Q: The target is a Pseudomonas restriction endonuclease, possibly a single domain of it: MPSSVARARAYAFYRQEGRCYYCDYPMYVTSPRKYAQLYGCSRQQALQMQCTAEHLVAKCEGGSNRPSNIAAACKVCNVRRHQGKVALPPQAYRELVQSKVMEGRWHPFRLAGSVVQP

The starting design is a 73-residue minibinder: DEEERKKRNKRILPRMFTWFQIFIAAKKFDPPKKIRKFVKKQFLALAKQFKANGGSSVEEEVFDEEDLAILED

Backbone model:
Amino acid sequence: MPSSVARARAYAFYRQEGRCYYCDYPMYVTSPRKYAQLYGCSRQQALQMQCTAEHLVAKCEGGSNRPSNIAAACKVCNVRRHQGKVALPPQAYRELVQSKVMEGRWHPFRLAGSVVQP
Amino acid sequence: DEEERKKRNKRILPRMFTWFQIFIAAKKFDPPKKIRKFVKKQFLALAKQFKANGGSSVEEEVFDEEDLAILED
Repeated sequence: MPSSVARARAYAFYRQEGRCYYCDYPMYVTSPRKYAQLYGCSRQQALQMQCTAEHLVAKCEGGSNRPSNIAAACKVCNVRRHQGKVALPPQAYRELVQSKVMEGRWHPFRLAGSVVQP
Repeated sequence: DEEERKKRNKRILPRMFTWFQIFIAAKKFDPPKKIRKFVKKQFLALAKQFKANGGSSVEEEVFDEEDLAILED
């Protein structure tokens, strides 16, 4: 049976129009090669933009698998939020990420401005 | 104008890819017919614009016959 997390991720992805909850970059579920071709990045770089299920309150902190606690976030944002000893609350982390994206210091690659903007 | 056409198509094709990805992700969990139809409609509207702007066969290689068959399912 498909997990409730996988279902919640799919609906979050739809609600977010395919964009990361934190960095606002487009994501993919399949086909990193096609993503790389379309956005002019390497396949290695495209792997970082895979859509993942993001627990807004982490599971280890008691976060549920309910849709209200699941966002769609790219791999790089999800991994980086949970690498430290204390994860920032989602809203604070979003503000941090958005600031670094504007400075060009978040993603390991640069996408063309017109292609990145919706 | 050819430069303007290229600009529009460069913006259209990634959006088509995104709505296709949304369709694949949603279809896996048997979504309400309304959502499935809406997402498919978004993709097809963009595909129509791409074609009207003279989209080339190179751009069509991003969506092969297997991809397009998924939309019909």

How does it sit on the target?

A: Every structure and outcome here is computed, with nothing measured in a lab. The binder's first helix makes most of the contacts. Its L13, P14 and F17 cover a patch around target Y28, K34, Y35, L38 and Y39. Binder Q21 hydrogen-bonds to the backbone of target V29 and T30 and to the T30 side chain, while binder I22 and F29 lie along the target helix running through A6, A10 and Y14. The binder's second helix also leans on target Y14, and binder D67 forms a salt bridge with target K34.

Q: How do F17Y and I24F affect the binder's affinity?

A: No discernible effect is predicted, so the starting design stays. Binder Y17 trades phenylalanine's packing against target Y28 and Y35 for hydrogen bonds to target T30 and the S31 backbone. Binder F24 rests on target T30, which isoleucine only grazes. The gains and losses may cancel.

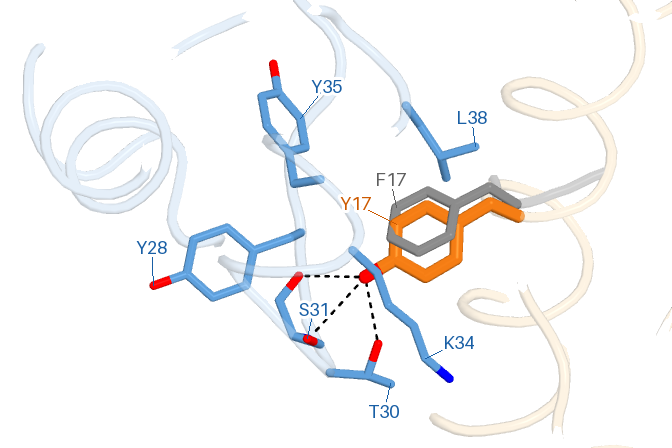
Binder F17Y near target Y28, T30, S31 and Y35, with the old side chain gray, the new one orange and target residues blue. Only one of the repeated predictions is pictured each time, with dashes for its possible hydrogen bonds; the description keeps to bonds found in a majority of the models.

Q: In which direction do P31L and V39A push binding?

A: Upward, by prediction, making this the best design so far. In the binder's loop, proline hardly reaches target Y11, whereas leucine lies against target R7, A10 and Y11. Neighboring binder D30 gains a backbone hydrogen bond to target R7. Binder positions 38 and 39 lose contact with target Y14. Better nonpolar coverage by the loop plausibly outweighs that loss, though the mutations are not separated. Both carry forward.

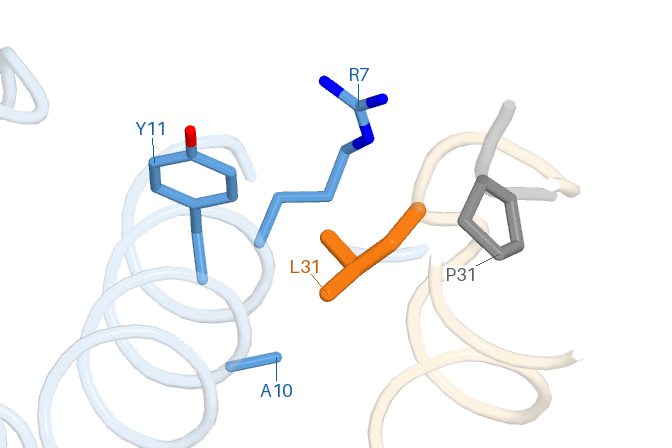
Binder P31L beside target R7, A10 and Y11.

Q: Rate I22W with A25L: helps, hurts, or neutral?

A: It hurts predicted binding badly, and neither is kept. Binder W22 packs against target A10, Y11 and Y14, giving up isoleucine's contacts with F13 and E17. Binder L25 presses on target A10, F13 and V29, which alanine just brushes. Binder Q21 loses its bond to the target T30 side chain, and binder F29 loses packing on target R7 and A10. The added bulk probably unseats the helix.

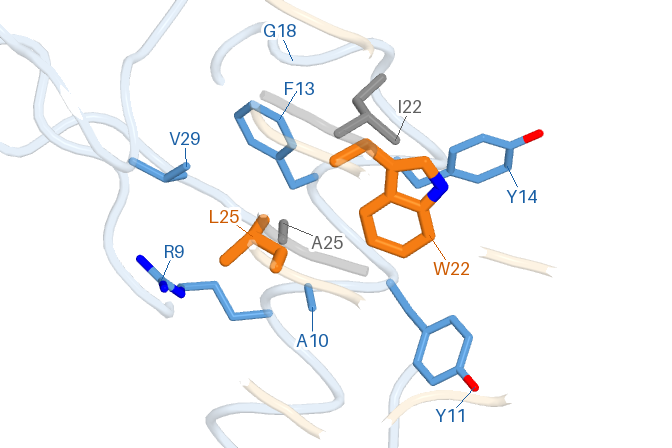
Binder I22W and A25L among target A10, Y11, F13, Y14 and V29.

Q: Is the T18W, D30W mutant going to bind better or worse?

A: Worse, in the prediction, so it is dropped. Binder W18 reaches target F13 and E17 and bonds to the E17 backbone, where threonine makes only glancing contact. Binder W30 keeps aspartate's contacts and adds target M1. However, binder Q21 loses its bond to the target T30 side chain, and binder I22 and L31 lose some packing. The new contacts seem to come at the expense of established ones.

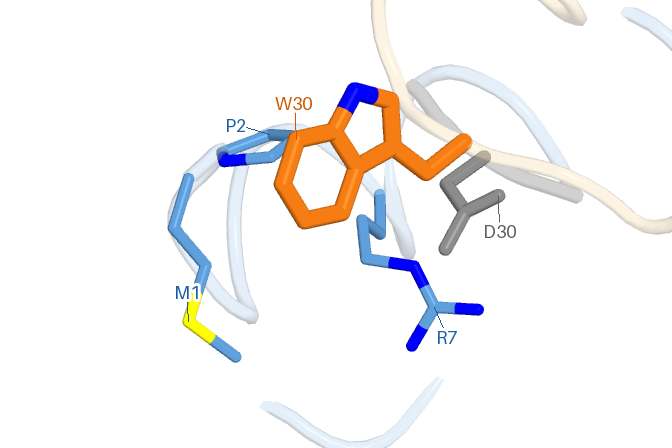
Binder D30W with target M1, P2 and R7.

Q: Predict the direction in which P14F and I22Y shift affinity.

A: Downward; affinity is expected to drop, and both are discarded. Binder F14 adds target L38 to proline's contacts with Y39 and V115. Binder Y22 keeps isoleucine's partners and bonds to the target E17 backbone. Yet the bond from binder Q21 to the target T30 side chain goes again, and binder W19 leaves target Y14. One or both rings may shift the helix.

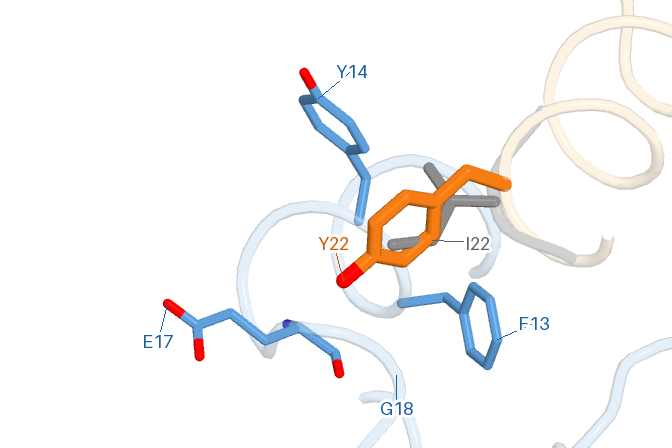
Binder I22Y against target F13, Y14, E17 and G18.

Q: How does the K10M, I35V mutant compare with the best design so far?

A: Predicted binding is on a par, so nothing changes. Binder K10 only skims target V115, and methionine finds no stable partner. Binder V35 holds target Y14 but loses isoleucine's contact with Y11, which appears dispensable.

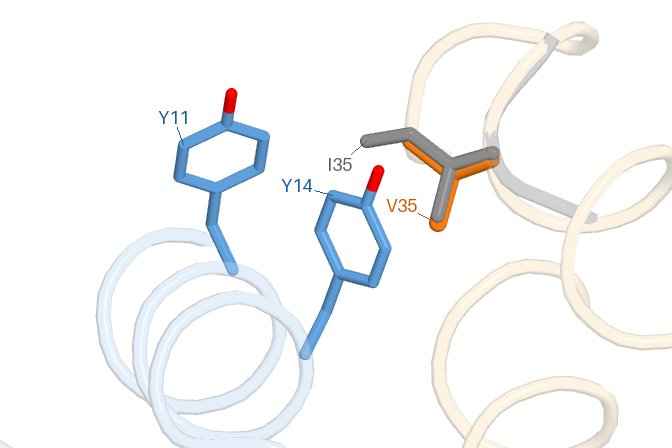
Binder I35V next to target Y11 and Y14.

Q: Evaluate the effect of F17Y with F29D on affinity.

A: The prediction shows no clear effect, and neither is adopted. Here binder Y17 retains phenylalanine's packing and adds bonds to the backbone of target T30 and S31. Binder D29 gives up phenylalanine's contacts with target R7 but forms a salt bridge with target R9. Pairing those charges may compensate for the missing ring.

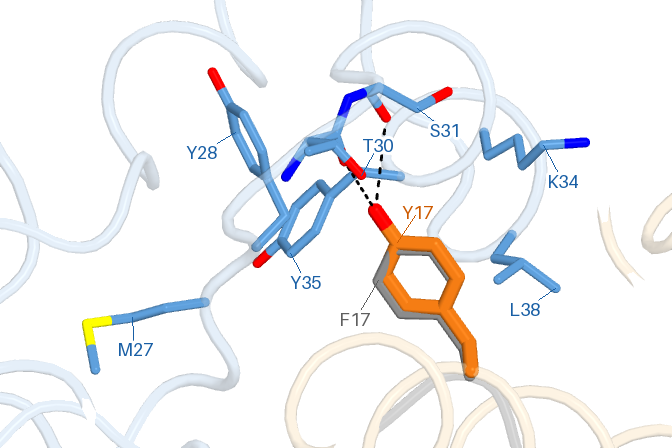
Binder F17Y amid target Y28, T30, S31, K34, Y35 and L38.

Q: Which way do Q21Y and P32D push binding?

A: Downward, as modelled, so both are left behind. Binder Y21 touches only target F13, losing glutamine's hydrogen bonds to V29 and T30 and its packing on Y28. Binder F17 also leaves target Y28. Binder D32 gains a backbone bond to target Y11, where proline merely grazes R7. Tyrosine probably cannot place a polar group against the target loop as the slimmer glutamine can.

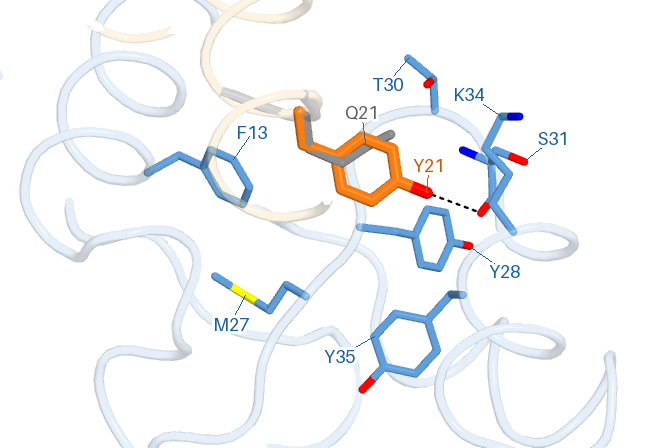
Binder Q21Y near target F13, Y28 and T30.

Q: Does F17W with E61K help, hurt, or do neither?

A: It is predicted to be neutral and is not retained. Binder W17 still covers target Y28, Y35 and L38, though no longer K34. Binder position 61 bonds to target Q37 through its own backbone with either residue, which may explain why reversing the charge matters little.

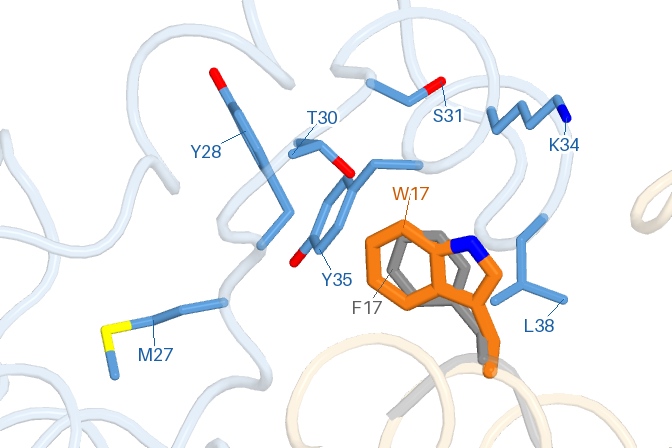
Binder F17W with target Y28, K34, Y35 and L38.

Q: Will the I22F, A25F mutant bind better or worse?

A: Far worse, by prediction, and it is set aside. Binder F22 keeps isoleucine's partners, while binder F25 spreads across target R9, A10, F13, V29 and C51, well beyond alanine's reach. Binder Q21 shifts toward target M27 and V29 and loses the T30 side-chain bond. This resembles I22W with A25L, suggesting too little room to enlarge both positions.

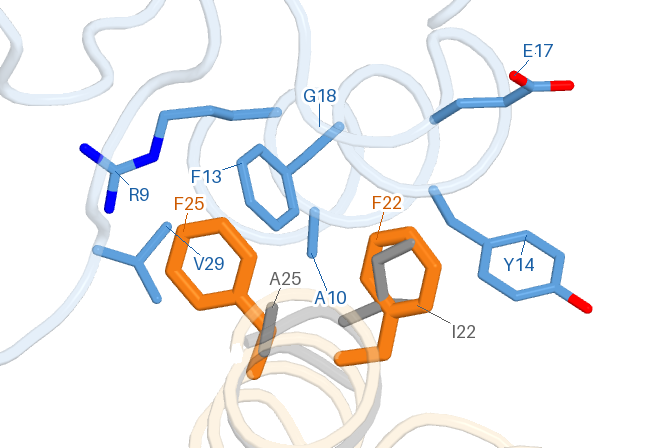
Binder I22F and A25F among target R9, A10, F13, Y14, E17 and V29.

Q: Predict how R11K and I24V shift affinity.

A: In neither direction; affinity is expected to hold, and the best design so far stands. Binder K11 settles against target S114, which arginine scarcely meets. Valine at binder position 24 brushes target T30 just as isoleucine does. Both mutations preserve the side chain's chemistry.

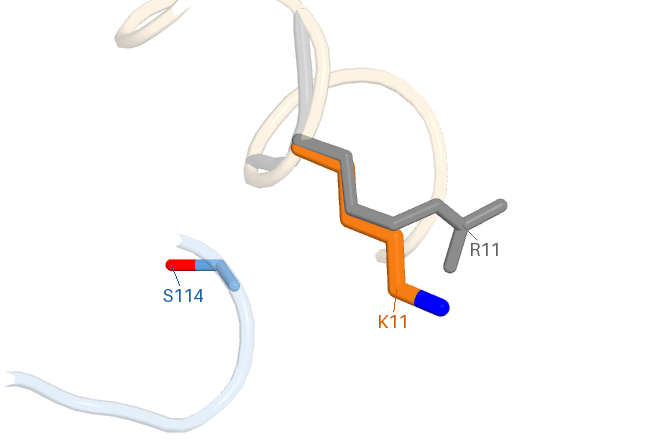
Binder R11K beside target S114.

Q: Compared with the best design so far, how does A25F with L31I bind?

A: Predicted binding declines, so neither carries forward. The ring of binder F25 again packs against target R9, A10, F13 and V29. Binder I31 keeps leucine's partners, but binder D30 loses its backbone bond to target R7, and binder Q21 leaves target Y28. Crowding at position 25, isoleucine's branching near the loop backbone, or both could be responsible.

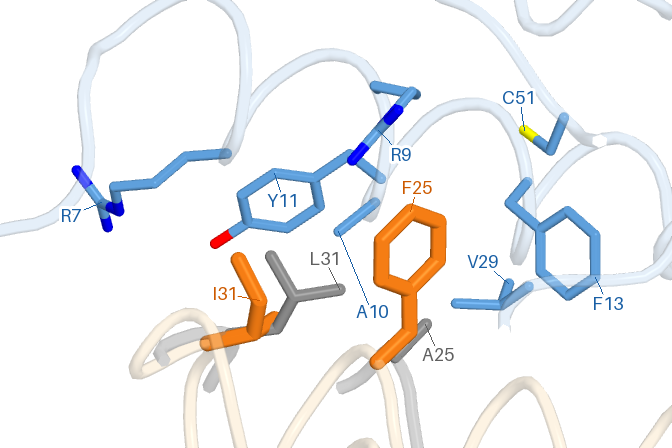
Binder A25F and L31I with target R7, R9, A10, Y11, F13 and V29.

Q: What effect do I22L and I35Q have on affinity?

A: None is discernible in the prediction, and they are not kept. Binder L22 contacts target F13, Y14 and E17, as isoleucine does. Binder Q35 loses target Y11 but stays on Y14 and adds a backbone hydrogen bond to it. Position 22 seems to accept another aliphatic residue of the same size.

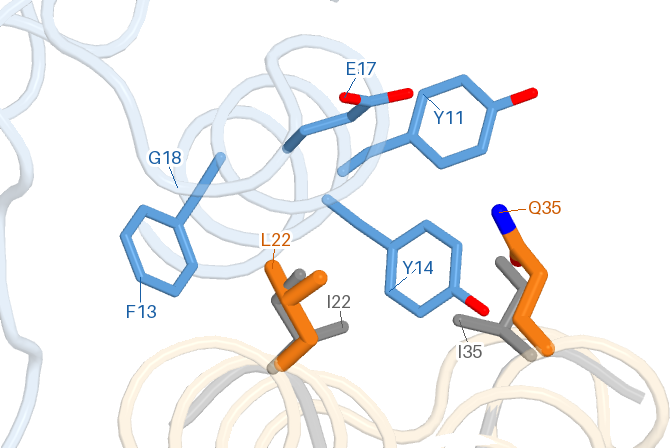
Binder I22L and I35Q near target Y11, F13, Y14 and E17.

Q: In which direction do Q21E and V62L move binding?

A: Upward, as modelled, and both join the best design so far. Binder E21 preserves glutamine's hydrogen bonds to target V29 and T30, and packs on T30 in place of Y28. A carboxylate is well suited to accepting bonds from backbone NH groups and a threonine hydroxyl. Binder V62 hardly meets target K34, whereas L62 lies against target K34, Q37 and L38 and makes a backbone bond to K34. Either mutation or both could supply the gain.

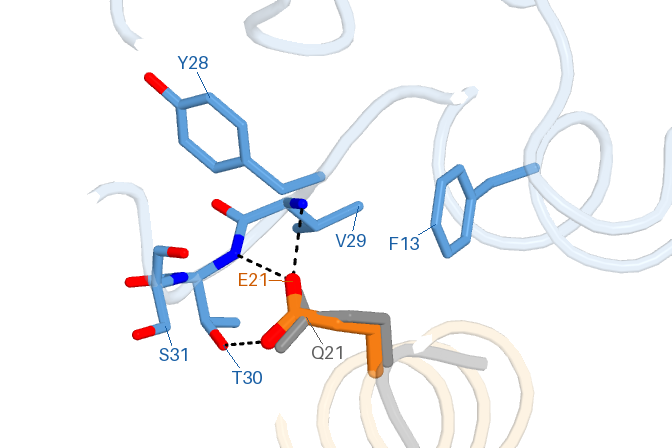
Binder Q21E facing target F13, Y28, V29, T30 and S31.

Q: Rate L31I with L62E: helpful, harmful, or neutral?

A: Harmful to predicted binding, so both leucines stay. Binder E62 retains the backbone bond to target K34 but none of leucine's packing, and binder L13 loses target L38. Binder I31 keeps the same partners as leucine. Lost nonpolar contact around target L38 is a plausible cause, although L31I may contribute.

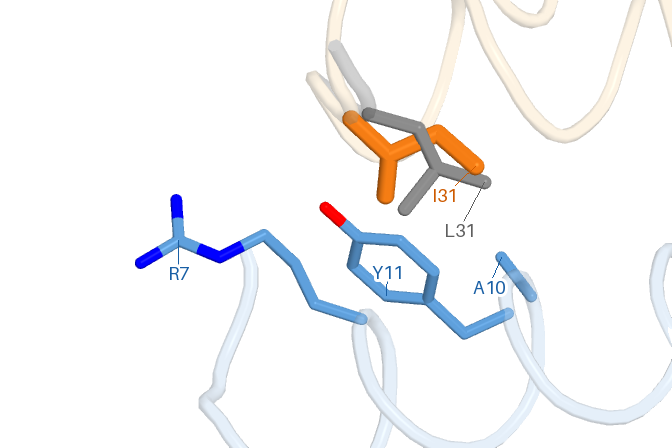
Binder L31I against target R7, A10 and Y11.

Q: Is the D30E, S57N mutant going to bind better or worse?

A: About equally, the prediction says, and it is not adopted. Binder E30 stays on target P2 but loses the backbone bond to R7, so that bond seems nonessential. Binder position 57 has no lasting target contact with either residue.

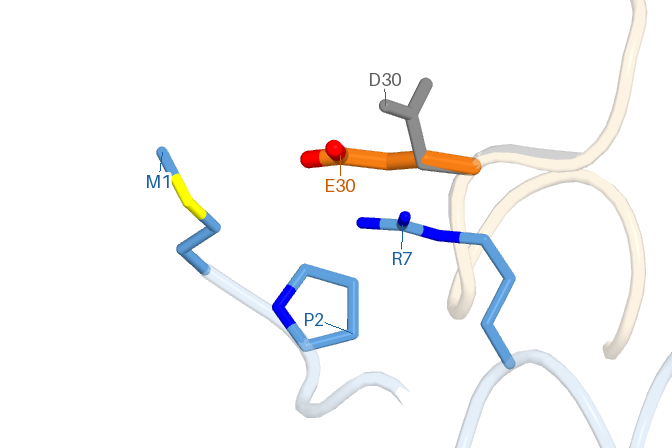
Binder D30E beside target M1, P2 and R7.

Q: Predict which way F29N and D30E shift affinity.

A: Neither way; computed affinity is about unchanged, so the design stays as it is. Binder N29 keeps phenylalanine's contacts with target P2, A6, R7 and A10, and binder E30 stays on target P2. Both retain backbone bonds to target R7. As with F29D, the ring appears unnecessary.

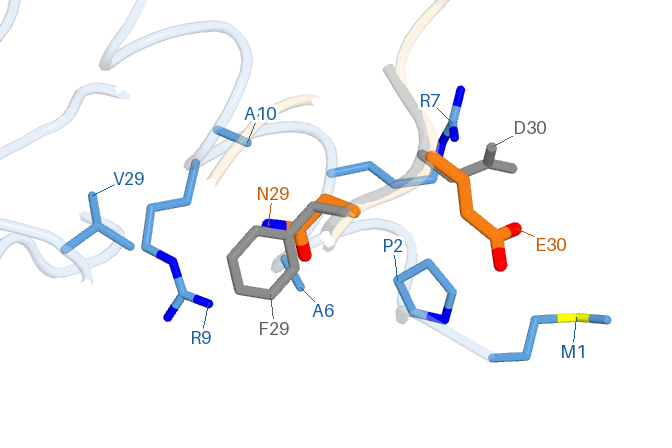
Binder F29N and D30E with target P2, A6, R7 and A10.

Q: How does F17L with L62G compare with the best design so far?

A: Modelled binding declines, and neither is kept. Binder L17 holds target K34, Y35 and L38 but misses Y28. Binder G62 keeps only the backbone bond to target K34. Although binder F63 now packs against target K34 and L38, it apparently cannot make up for the smaller side chains.

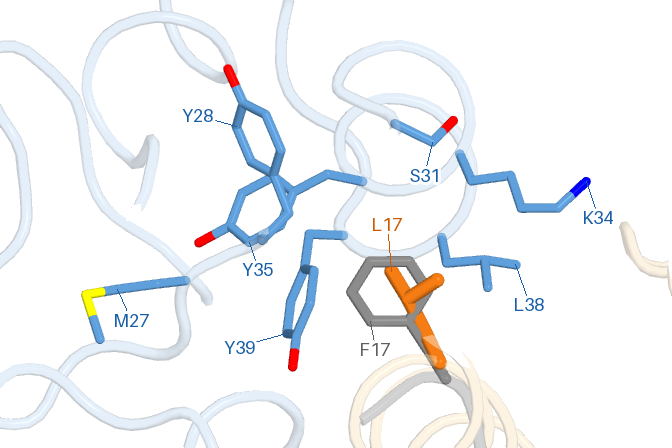
Binder F17L near target Y28, K34, Y35 and L38.

Q: Which design is best overall?

A: The one carrying Q21E, P31L, V39A and V62L. It is predicted to bind far better than the start, with a confidently modelled interface: DEEERKKRNKRILPRMFTWFEIFIAAKKFDLPKKIRKFAKKQFLALAKQFKANGGSSVEEELFDEEDLAILED

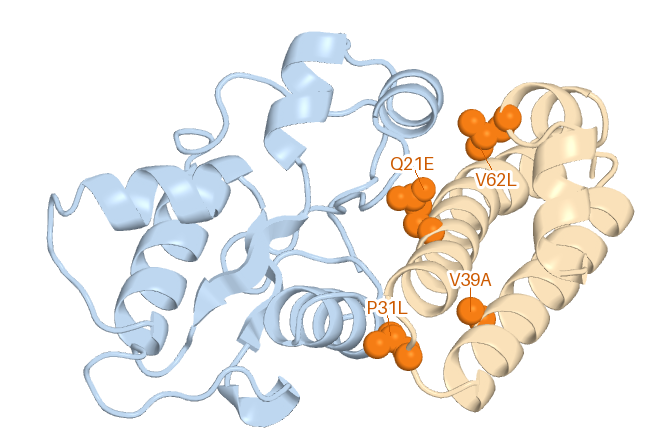
The whole final complex, with the target pale blue, the binder pale orange and side chains that differ from the start as orange spheres.

Q: What does this target want from a binder?

A: The mutations come in pairs, so preferences at single positions are inferences. The predictions favor a slim hydrogen-bond acceptor at binder position 21, such as glutamate, facing target V29 and T30. They favor leucine on either flank: at binder 31 against target R7, A10 and Y11, and at binder 62 against target K34, Q37 and L38. Binder 17 suits an aromatic ring, with phenylalanine, tyrosine and tryptophan faring alike. Near target F13, binder 22 suits isoleucine or leucine, and binder 25 is best left as alanine. Binder 24, 29 and 35 are more tolerant.

The predictions disfavor mutants with aromatic rings at binder 21 or 22, bulk at 25, tryptophans at both 18 and 30, isoleucine at 31, or glutamate or glycine at 62. Whenever added bulk costs binder position 21 its hydrogen bond to the target T30 side chain, predicted binding falls despite any new contacts.